The target is a putative molybdenum carrier protein from Maridesulfovibrio sp., or possibly one domain of it.

Target sequence: MTIISGGQTGVDRGALDAAIEQGIPHRGWCPKGRKAEDGIIPARYNMYETTGWQYWIRTEKNVLDSDGTLVFPGKNKSKGTSLTIRLARKHGKPLAVVSLNSPDAAETVRAWIAANNIRTLNVAGPRESGEPGISLKTRELLGSLFTIRQVRKQHFQAATSGG

Starting nanobody (VHH), numbered sequentially: QVQLVESGGGLVQAGGSLRLSCAASGSTFSTLAVGWYRQAPGKQRDFLAVIVSDGRANYADSVKGRFTISRDNAKNTAYLQMNSLKVEDTAVYYCAAFNNGYNVLLYWGQGTQVTVSS

All structures and effects on binding described here are computed predictions, not measurements.

## Candidate 1: positions 50, 58 and 104

Q: What happens when the nanobody is changed from V to I at position 50, N to Q at 58 and V to Y at 104?

A: The combination is predicted to be strongly deleterious, so the starting design remains the parent sequence. In the parent, CDR2 residue V50 rests against target A114 and A115, and N58 hydrogen-bonds to their backbone. In CDR3, V104 packs against target A96 and T108 and pairs its backbone with target V97. All three replacements are larger and may crowd these sites, but the candidate has no reliable binding pose to confirm it.

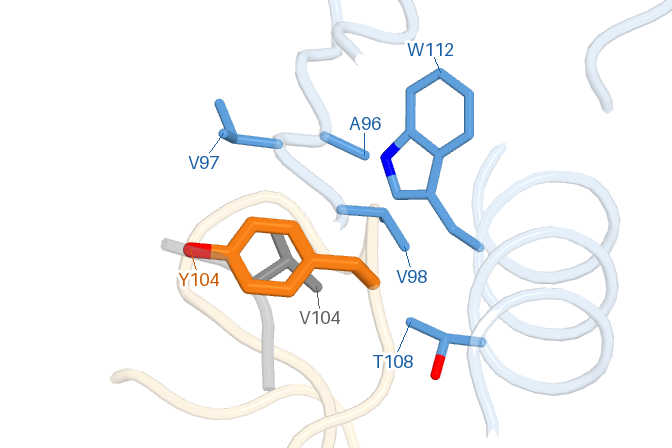
V to Y at position 104, overlaid on the parent's pose, with the old side chain gray, the new one orange and target A96, V97, V98, T108 and W112 blue. Dashes in these pictures mark polar contacts in a single prediction; a bond that most other predictions lack is treated as absent in the text.

## Candidate 2: positions 101, 102 and 106

Q: How does CDR3 respond to G to S at position 101, Y to R at 102 and L to Y at 106?

A: Predicted affinity decreases sharply, and the parent is kept. Its G101 makes a backbone hydrogen bond with target V97, Y102 touches target I85, and L106 lies against target E107 and T108. The candidate cannot be placed with confidence. Lost glycine flexibility, a positive charge near target R89 and extra bulk at 106 are all possible causes.

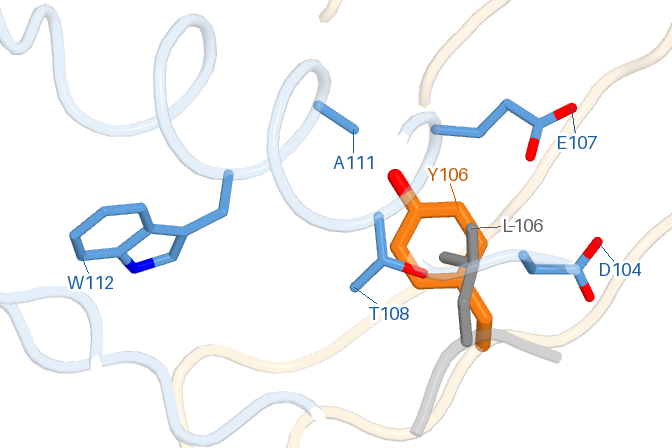
L to Y at position 106, with target D104, E107, T108, A111 and W112.

## Candidate 3: positions 58 and 104

Q: What is the effect of N to I at position 58 with V to W at 104?

A: The pair is predicted to destabilize the complex severely and is not adopted. No dependable pose emerges. Isoleucine cannot make the side-chain hydrogen bonds that N58 offers the target backbone, and tryptophan may be too large for the place valine fills beside target A96 and T108. Either could account for the loss.

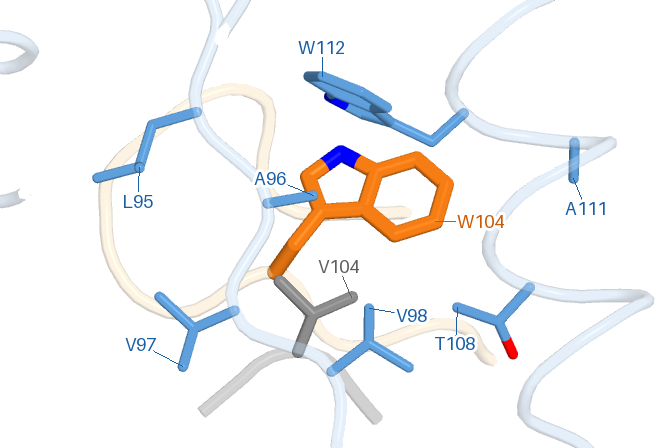
V to W at position 104, with target residues including A96, V97, V98, T108 and W112.

## Candidate 4: positions 56, 58 and 101

Q: What follows from R to V at position 56, N to P at 58 and G to I at 101?

A: A large decrease in affinity is predicted, and the parent stands. Its R56, in CDR2, has no consistent target contact, whereas N58 and G101 both hydrogen-bond to the target backbone. Proline removes the amide side chain at 58, and isoleucine restricts the loop at 101. These are plausible liabilities, though the candidate's pose is too uncertain to separate them.

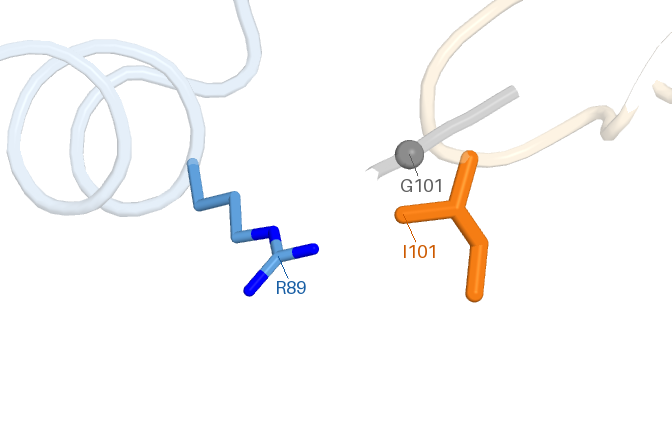
G to I at position 101, overlaid on the parent's pose, with target R89.

## Candidate 5: positions 50, 56 and 100

Q: How does the binder fare with V to L at position 50, R to Q at 56 and N to Y at 100?

A: These substitutions are predicted to be highly deleterious, leaving the parent unchanged. Leucine reshapes the contact that V50 makes with target A114 and A115, while tyrosine puts a large ring where CDR3 residue N100 only grazes target L95 and W112. Crowding is possible at either site, but there is no trustworthy pose to inspect.

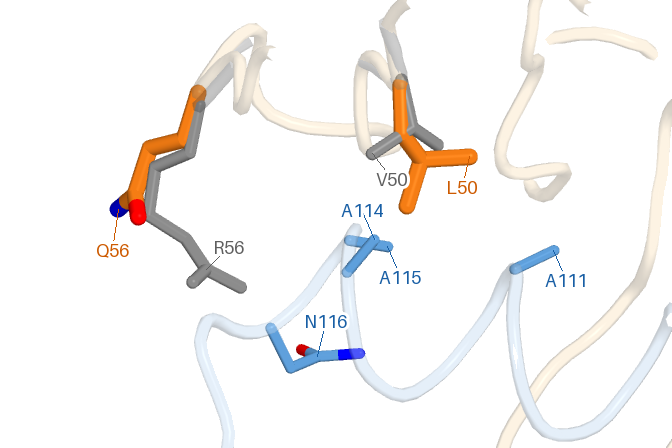
V to L at position 50 and R to Q at 56, overlaid on the parent's pose, with target A111, A114, A115 and N116.

## Candidate 6: positions 58 and 106

Q: What do N to D at position 58 and L to V at 106 do together?

A: Predicted affinity falls steeply, so neither is carried forward. Again the binding pose is unresolved. Aspartate resembles asparagine in shape but cannot donate a side-chain hydrogen bond to a backbone carbonyl. Valine is shorter than leucine and may not reach target E107 and T108 as well.

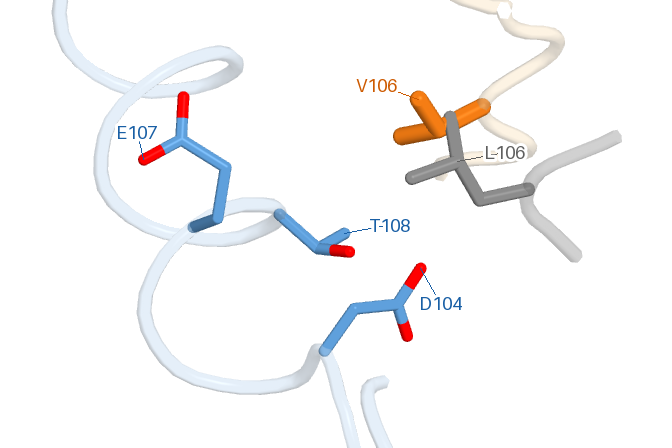
L to V at position 106, with target D104, E107 and T108.

## Candidate 7: position 99

Q: What comes of N to K at position 99 alone?

A: It is predicted to stabilize the complex greatly, and this candidate becomes the parent sequence. Neither asparagine nor lysine at this CDR3 position makes a steady target contact. The differences appear elsewhere: binder framework residue Y37 now packs against target E107 and hydrogen-bonds to its backbone, and binder F47 gains contact with target R110. Binder G101 loses its backbone bond to target V97. Lysine may act indirectly, through the loop's shape or the binder's charge, but the contacts do not establish how.

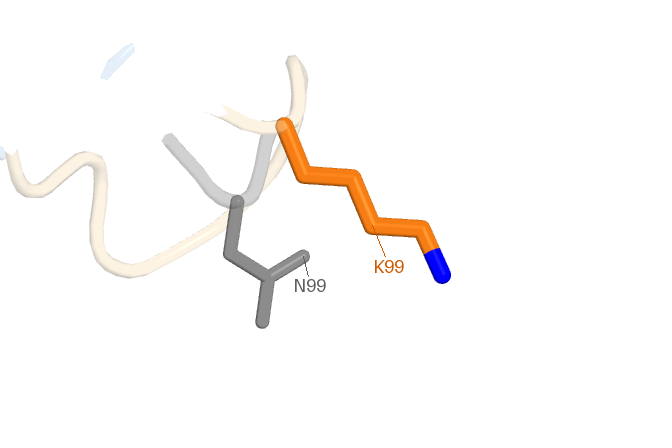
N to K at position 99, with no target residue close enough to be drawn.

## Candidate 8: position 103

Q: Does N to M at position 103 change the prediction?

A: The substitution is predicted to be neutral, and the parent keeps N103. This CDR3 asparagine only brushes target V97, whereas methionine packs against it. A nonpolar side chain suits a valine neighbor, yet the added contact brings no evident advantage.

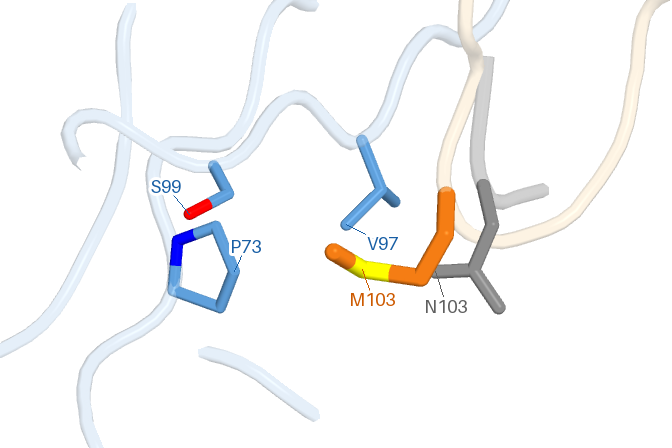
N to M at position 103, with target P73, V97 and S99.

## Candidate 9: position 102

Q: What is the result of Y to I at position 102?

A: Predicted affinity decreases, so tyrosine stays. In the current parent, Y102 packs against target I85 and R89. Isoleucine keeps I85 and adds V97 but loses R89, while binder G101 gains backbone hydrogen bonds to target L95 and V97. That these gains do not compensate suggests that contact with R89 matters. An aromatic ring can lie against an arginine's charged group, to which isoleucine offers little.

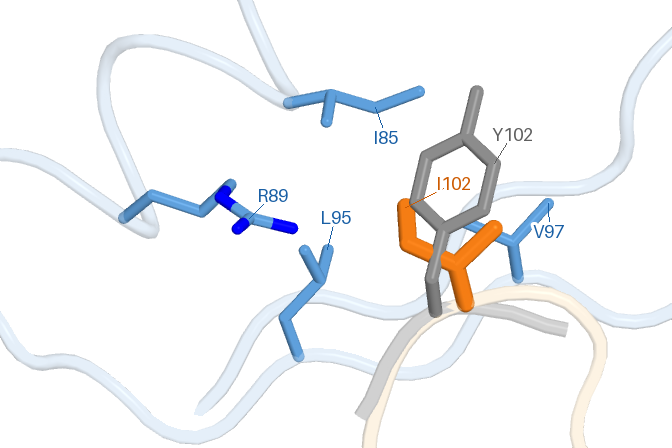
Y to I at position 102, with target I85, R89, L95 and V97.

## Candidate 10: positions 28, 102 and 104

Q: What about T to N at position 28, Y to H at 102 and V to P at 104?

A: The set is predicted to be beneficial, and all three enter the parent sequence. Binder H102 gives up target I85, but hydrogen-bonds to R89, packs against R89 and L95, and pairs its backbone with V97. Proline, which has no backbone NH, loses the bond that V104 made to target V97. It keeps the packing on target A96 and T108 and adds V98.

Histidine plausibly gives the arginine a polar partner, while proline may stiffen CDR3 and fill a compact site. Position 28, in CDR1, has no steady target contact before or after. Because the substitutions arrive together, none can claim the gain alone.

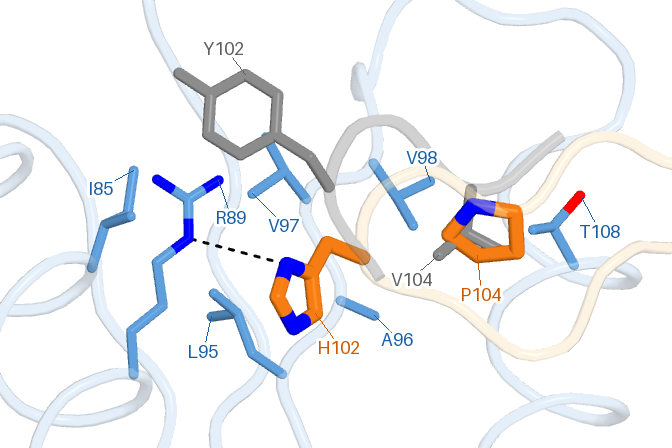
Y to H at position 102 and V to P at 104, with target residues including R89, L95, A96, V97, V98 and T108.

## Candidate 11: position 103

Q: How does N to Y at position 103 compare with the parent?

A: Predicted affinity is essentially unchanged, and the substitution is not retained. Tyrosine packs against target V97 where asparagine scarcely reaches it, and binder R56 gains a hydrogen bond to the backbone of target A115. As with methionine, more contact at 103 yields no clear benefit, suggesting a tolerant position.

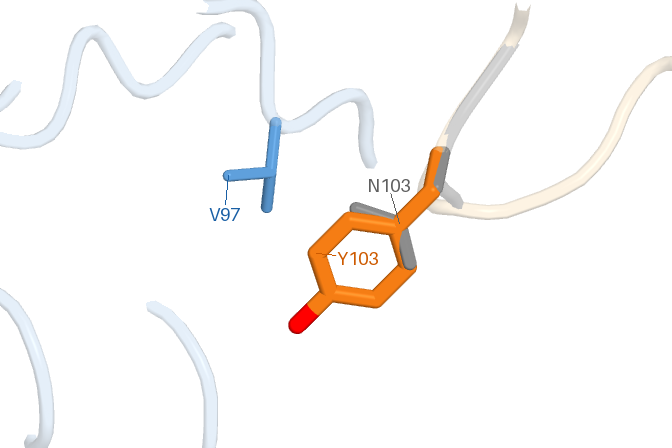
N to Y at position 103, with target V97.

## Candidate 12: position 98

Q: What happens with F to L at position 98?

A: The predicted effect is neutral, and F98 remains in the parent. This CDR3 phenylalanine packs against target A111, W112 and A115, while the smaller leucine keeps only A111. Binder F47 also loses contact with target A111, and binder N100 loses its hydrogen bond to target N116. The contacts do not explain why this costs so little, although a smaller hydrophobic residue may simply suffice.

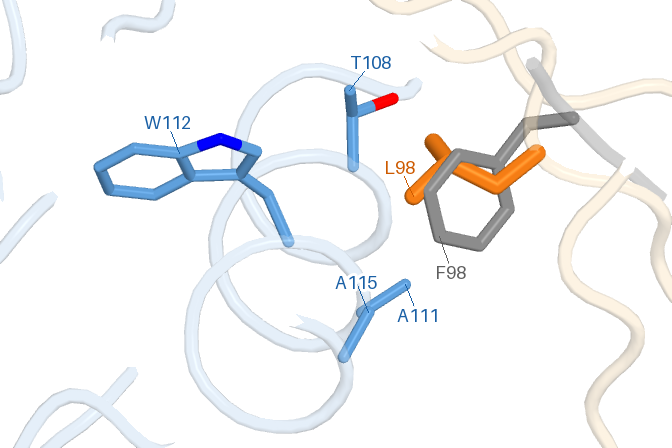
F to L at position 98, with target T108, A111, W112 and A115.

## Candidate 13: positions 50, 100 and 104

Q: What is the outcome of V to I at position 50, N to L at 100 and P to A at 104?

A: Marked destabilization of the complex is predicted, and the parent is retained. No convincing pose is found. Isoleucine adds bulk against target A114 and A115, leucine cannot reproduce the hydrogen bond from N100 to target N116, and alanine offers less surface than proline to target A96, V98 and T108. The loss of that hydrogen bond is unlikely to be the whole explanation, since candidate 12 tolerates it.

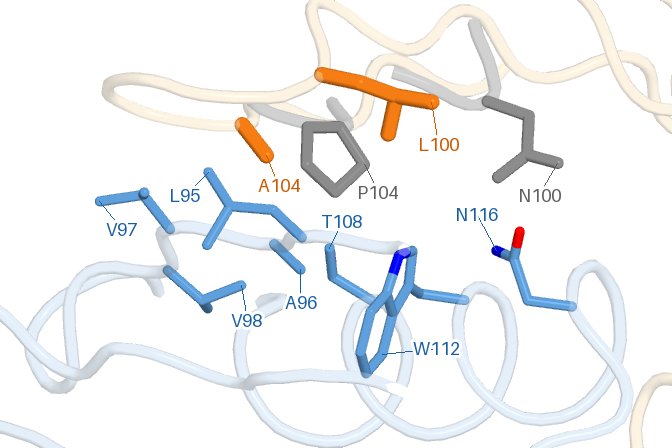
P to A at position 104 and N to L at 100, with target residues including A96, V98, T108, W112 and N116.

## Candidate 14: positions 56, 101 and 104

Q: Where do R to K at position 56, G to L at 101 and P to R at 104 lead?

A: Together they are predicted to be very deleterious, and none is kept. In the parent, R56 makes only glancing contact with target A115, as does G101 with target L95 and W112. Leucine may hinder a loop shape that glycine allows, and arginine brings a long, charged side chain to the compact, largely nonpolar site of P104. Without a reliable pose, both explanations remain tentative.

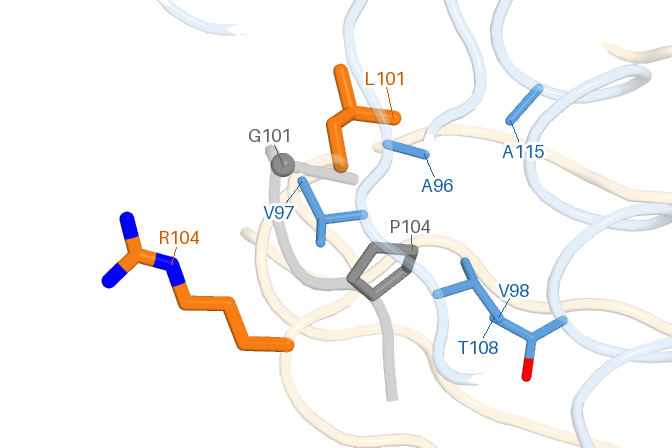
P to R at position 104 and G to L at 101, overlaid on the parent's pose, with target A96, V97, V98, T108 and A115.

## Candidate 15: positions 56 and 102

Q: What is the effect of R to Y at position 56 with H to E at 102?

A: Predicted affinity increases, and this pair joins the parent sequence. Binder Y56 packs against target A115 and N117, where arginine hardly touched A115. Binder E102 preserves the packing on target R89 and L95 and the backbone bond to V97, and it replaces histidine's hydrogen bond to R89 with a salt bridge. A broad ring at the end of the target helix and a charge complementary to R89 could both help, but their contributions are not separated.

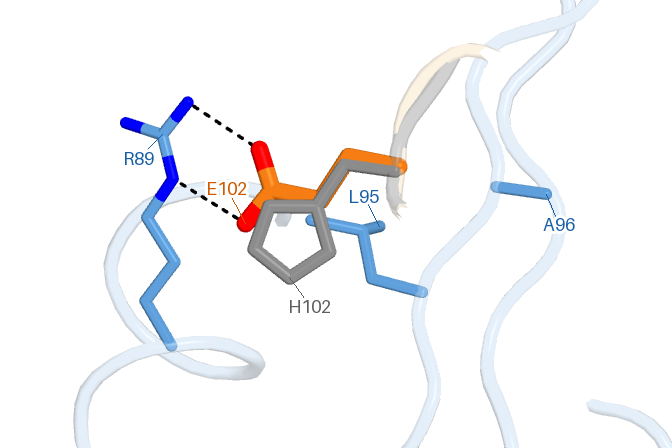
H to E at position 102, with target R89, L95 and A96.

## Candidate 16: positions 50 and 58

Q: How do V to T at position 50 and N to D at 58 affect the complex?

A: They are predicted to destabilize it strongly, so the parent is kept. In the parent, V50 packs against target A114 and A115, and N58 touches A114 and hydrogen-bonds to its backbone. Neither replacement holds a steady contact, and the binder shifts. Its F47 loses target R110 and A111, and its Y37 trades a hydrogen bond with the backbone of target E107 for one with the side chain.

Both substitutions roughly preserve size, which points to chemistry as the cause. Threonine brings a hydroxyl to a nonpolar patch, and aspartate puts a negative charge near the carbonyls at the end of the helix.

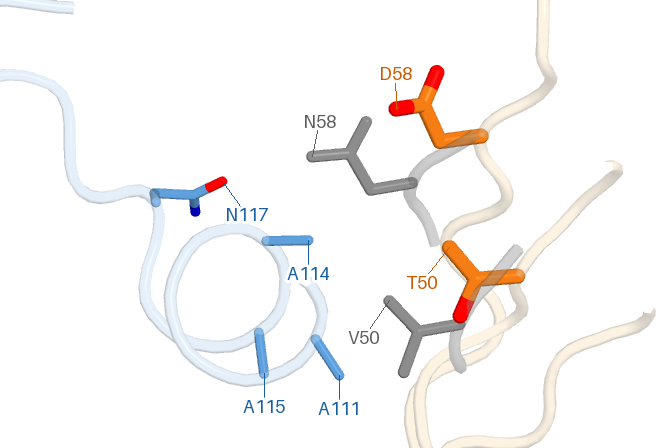
N to D at position 58 and V to T at 50, with target A111, A114, A115 and N117.

## The resulting design

Candidate 15 is the best overall, with a confidently modelled interface and much higher predicted affinity than the start. It carries T to N at position 28, R to Y at 56, N to K at 99, Y to E at 102 and V to P at 104.

Final sequence: QVQLVESGGGLVQAGGSLRLSCAASGSNFSTLAVGWYRQAPGKQRDFLAVIVSDGYANYADSVKGRFTISRDNAKNTAYLQMNSLKVEDTAVYYCAAFKNGENPLLYWGQGTQVTVSS

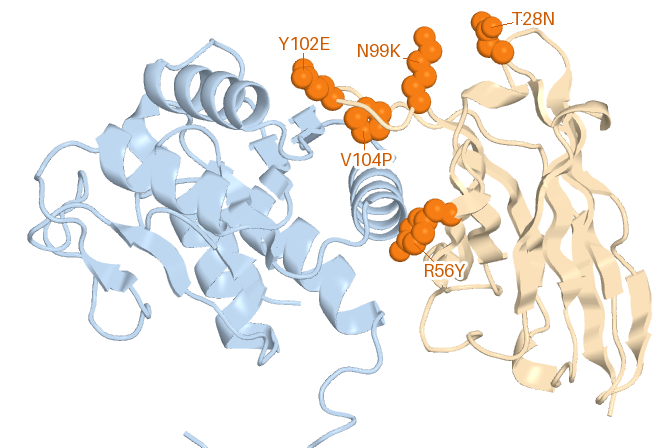
The whole final complex, with the target pale blue, the binder pale orange and side chains that differ from the start as orange spheres.

## What this target wants from a binder

The predictions favor hydrophobic and aromatic cover for the target helix from E107 to A115. Binder Y37, F47, V50, V52, F98, L106 and W108 provide it, with hydrogen bonds from Y37 to the backbone of target E107 and from W108 to target D104. At the end of the helix, they favor a small nonpolar residue at binder position 50, asparagine at 58 to bond with the backbone of target A114, and tyrosine at 56 against target A115 and N117. Binder N100 reaches target N116.

Along the target strand from L95 to V98, the favored CDR3 has a compact proline at 104 and a residue at 102 that engages target R89 while pairing its backbone with V97. Glutamate fills that role in the best design. Lysine at 99 gives the largest predicted gain from a single substitution despite making no steady contact. Position 103 accepts larger side chains without benefit, and 98 tolerates leucine.

The predictions argue against isoleucine at 102. They also discourage large residues at 104 and replacement of binder V50, N58, N100, G101 or L106, although those changes appear only in combinations, so their individual costs are uncertain.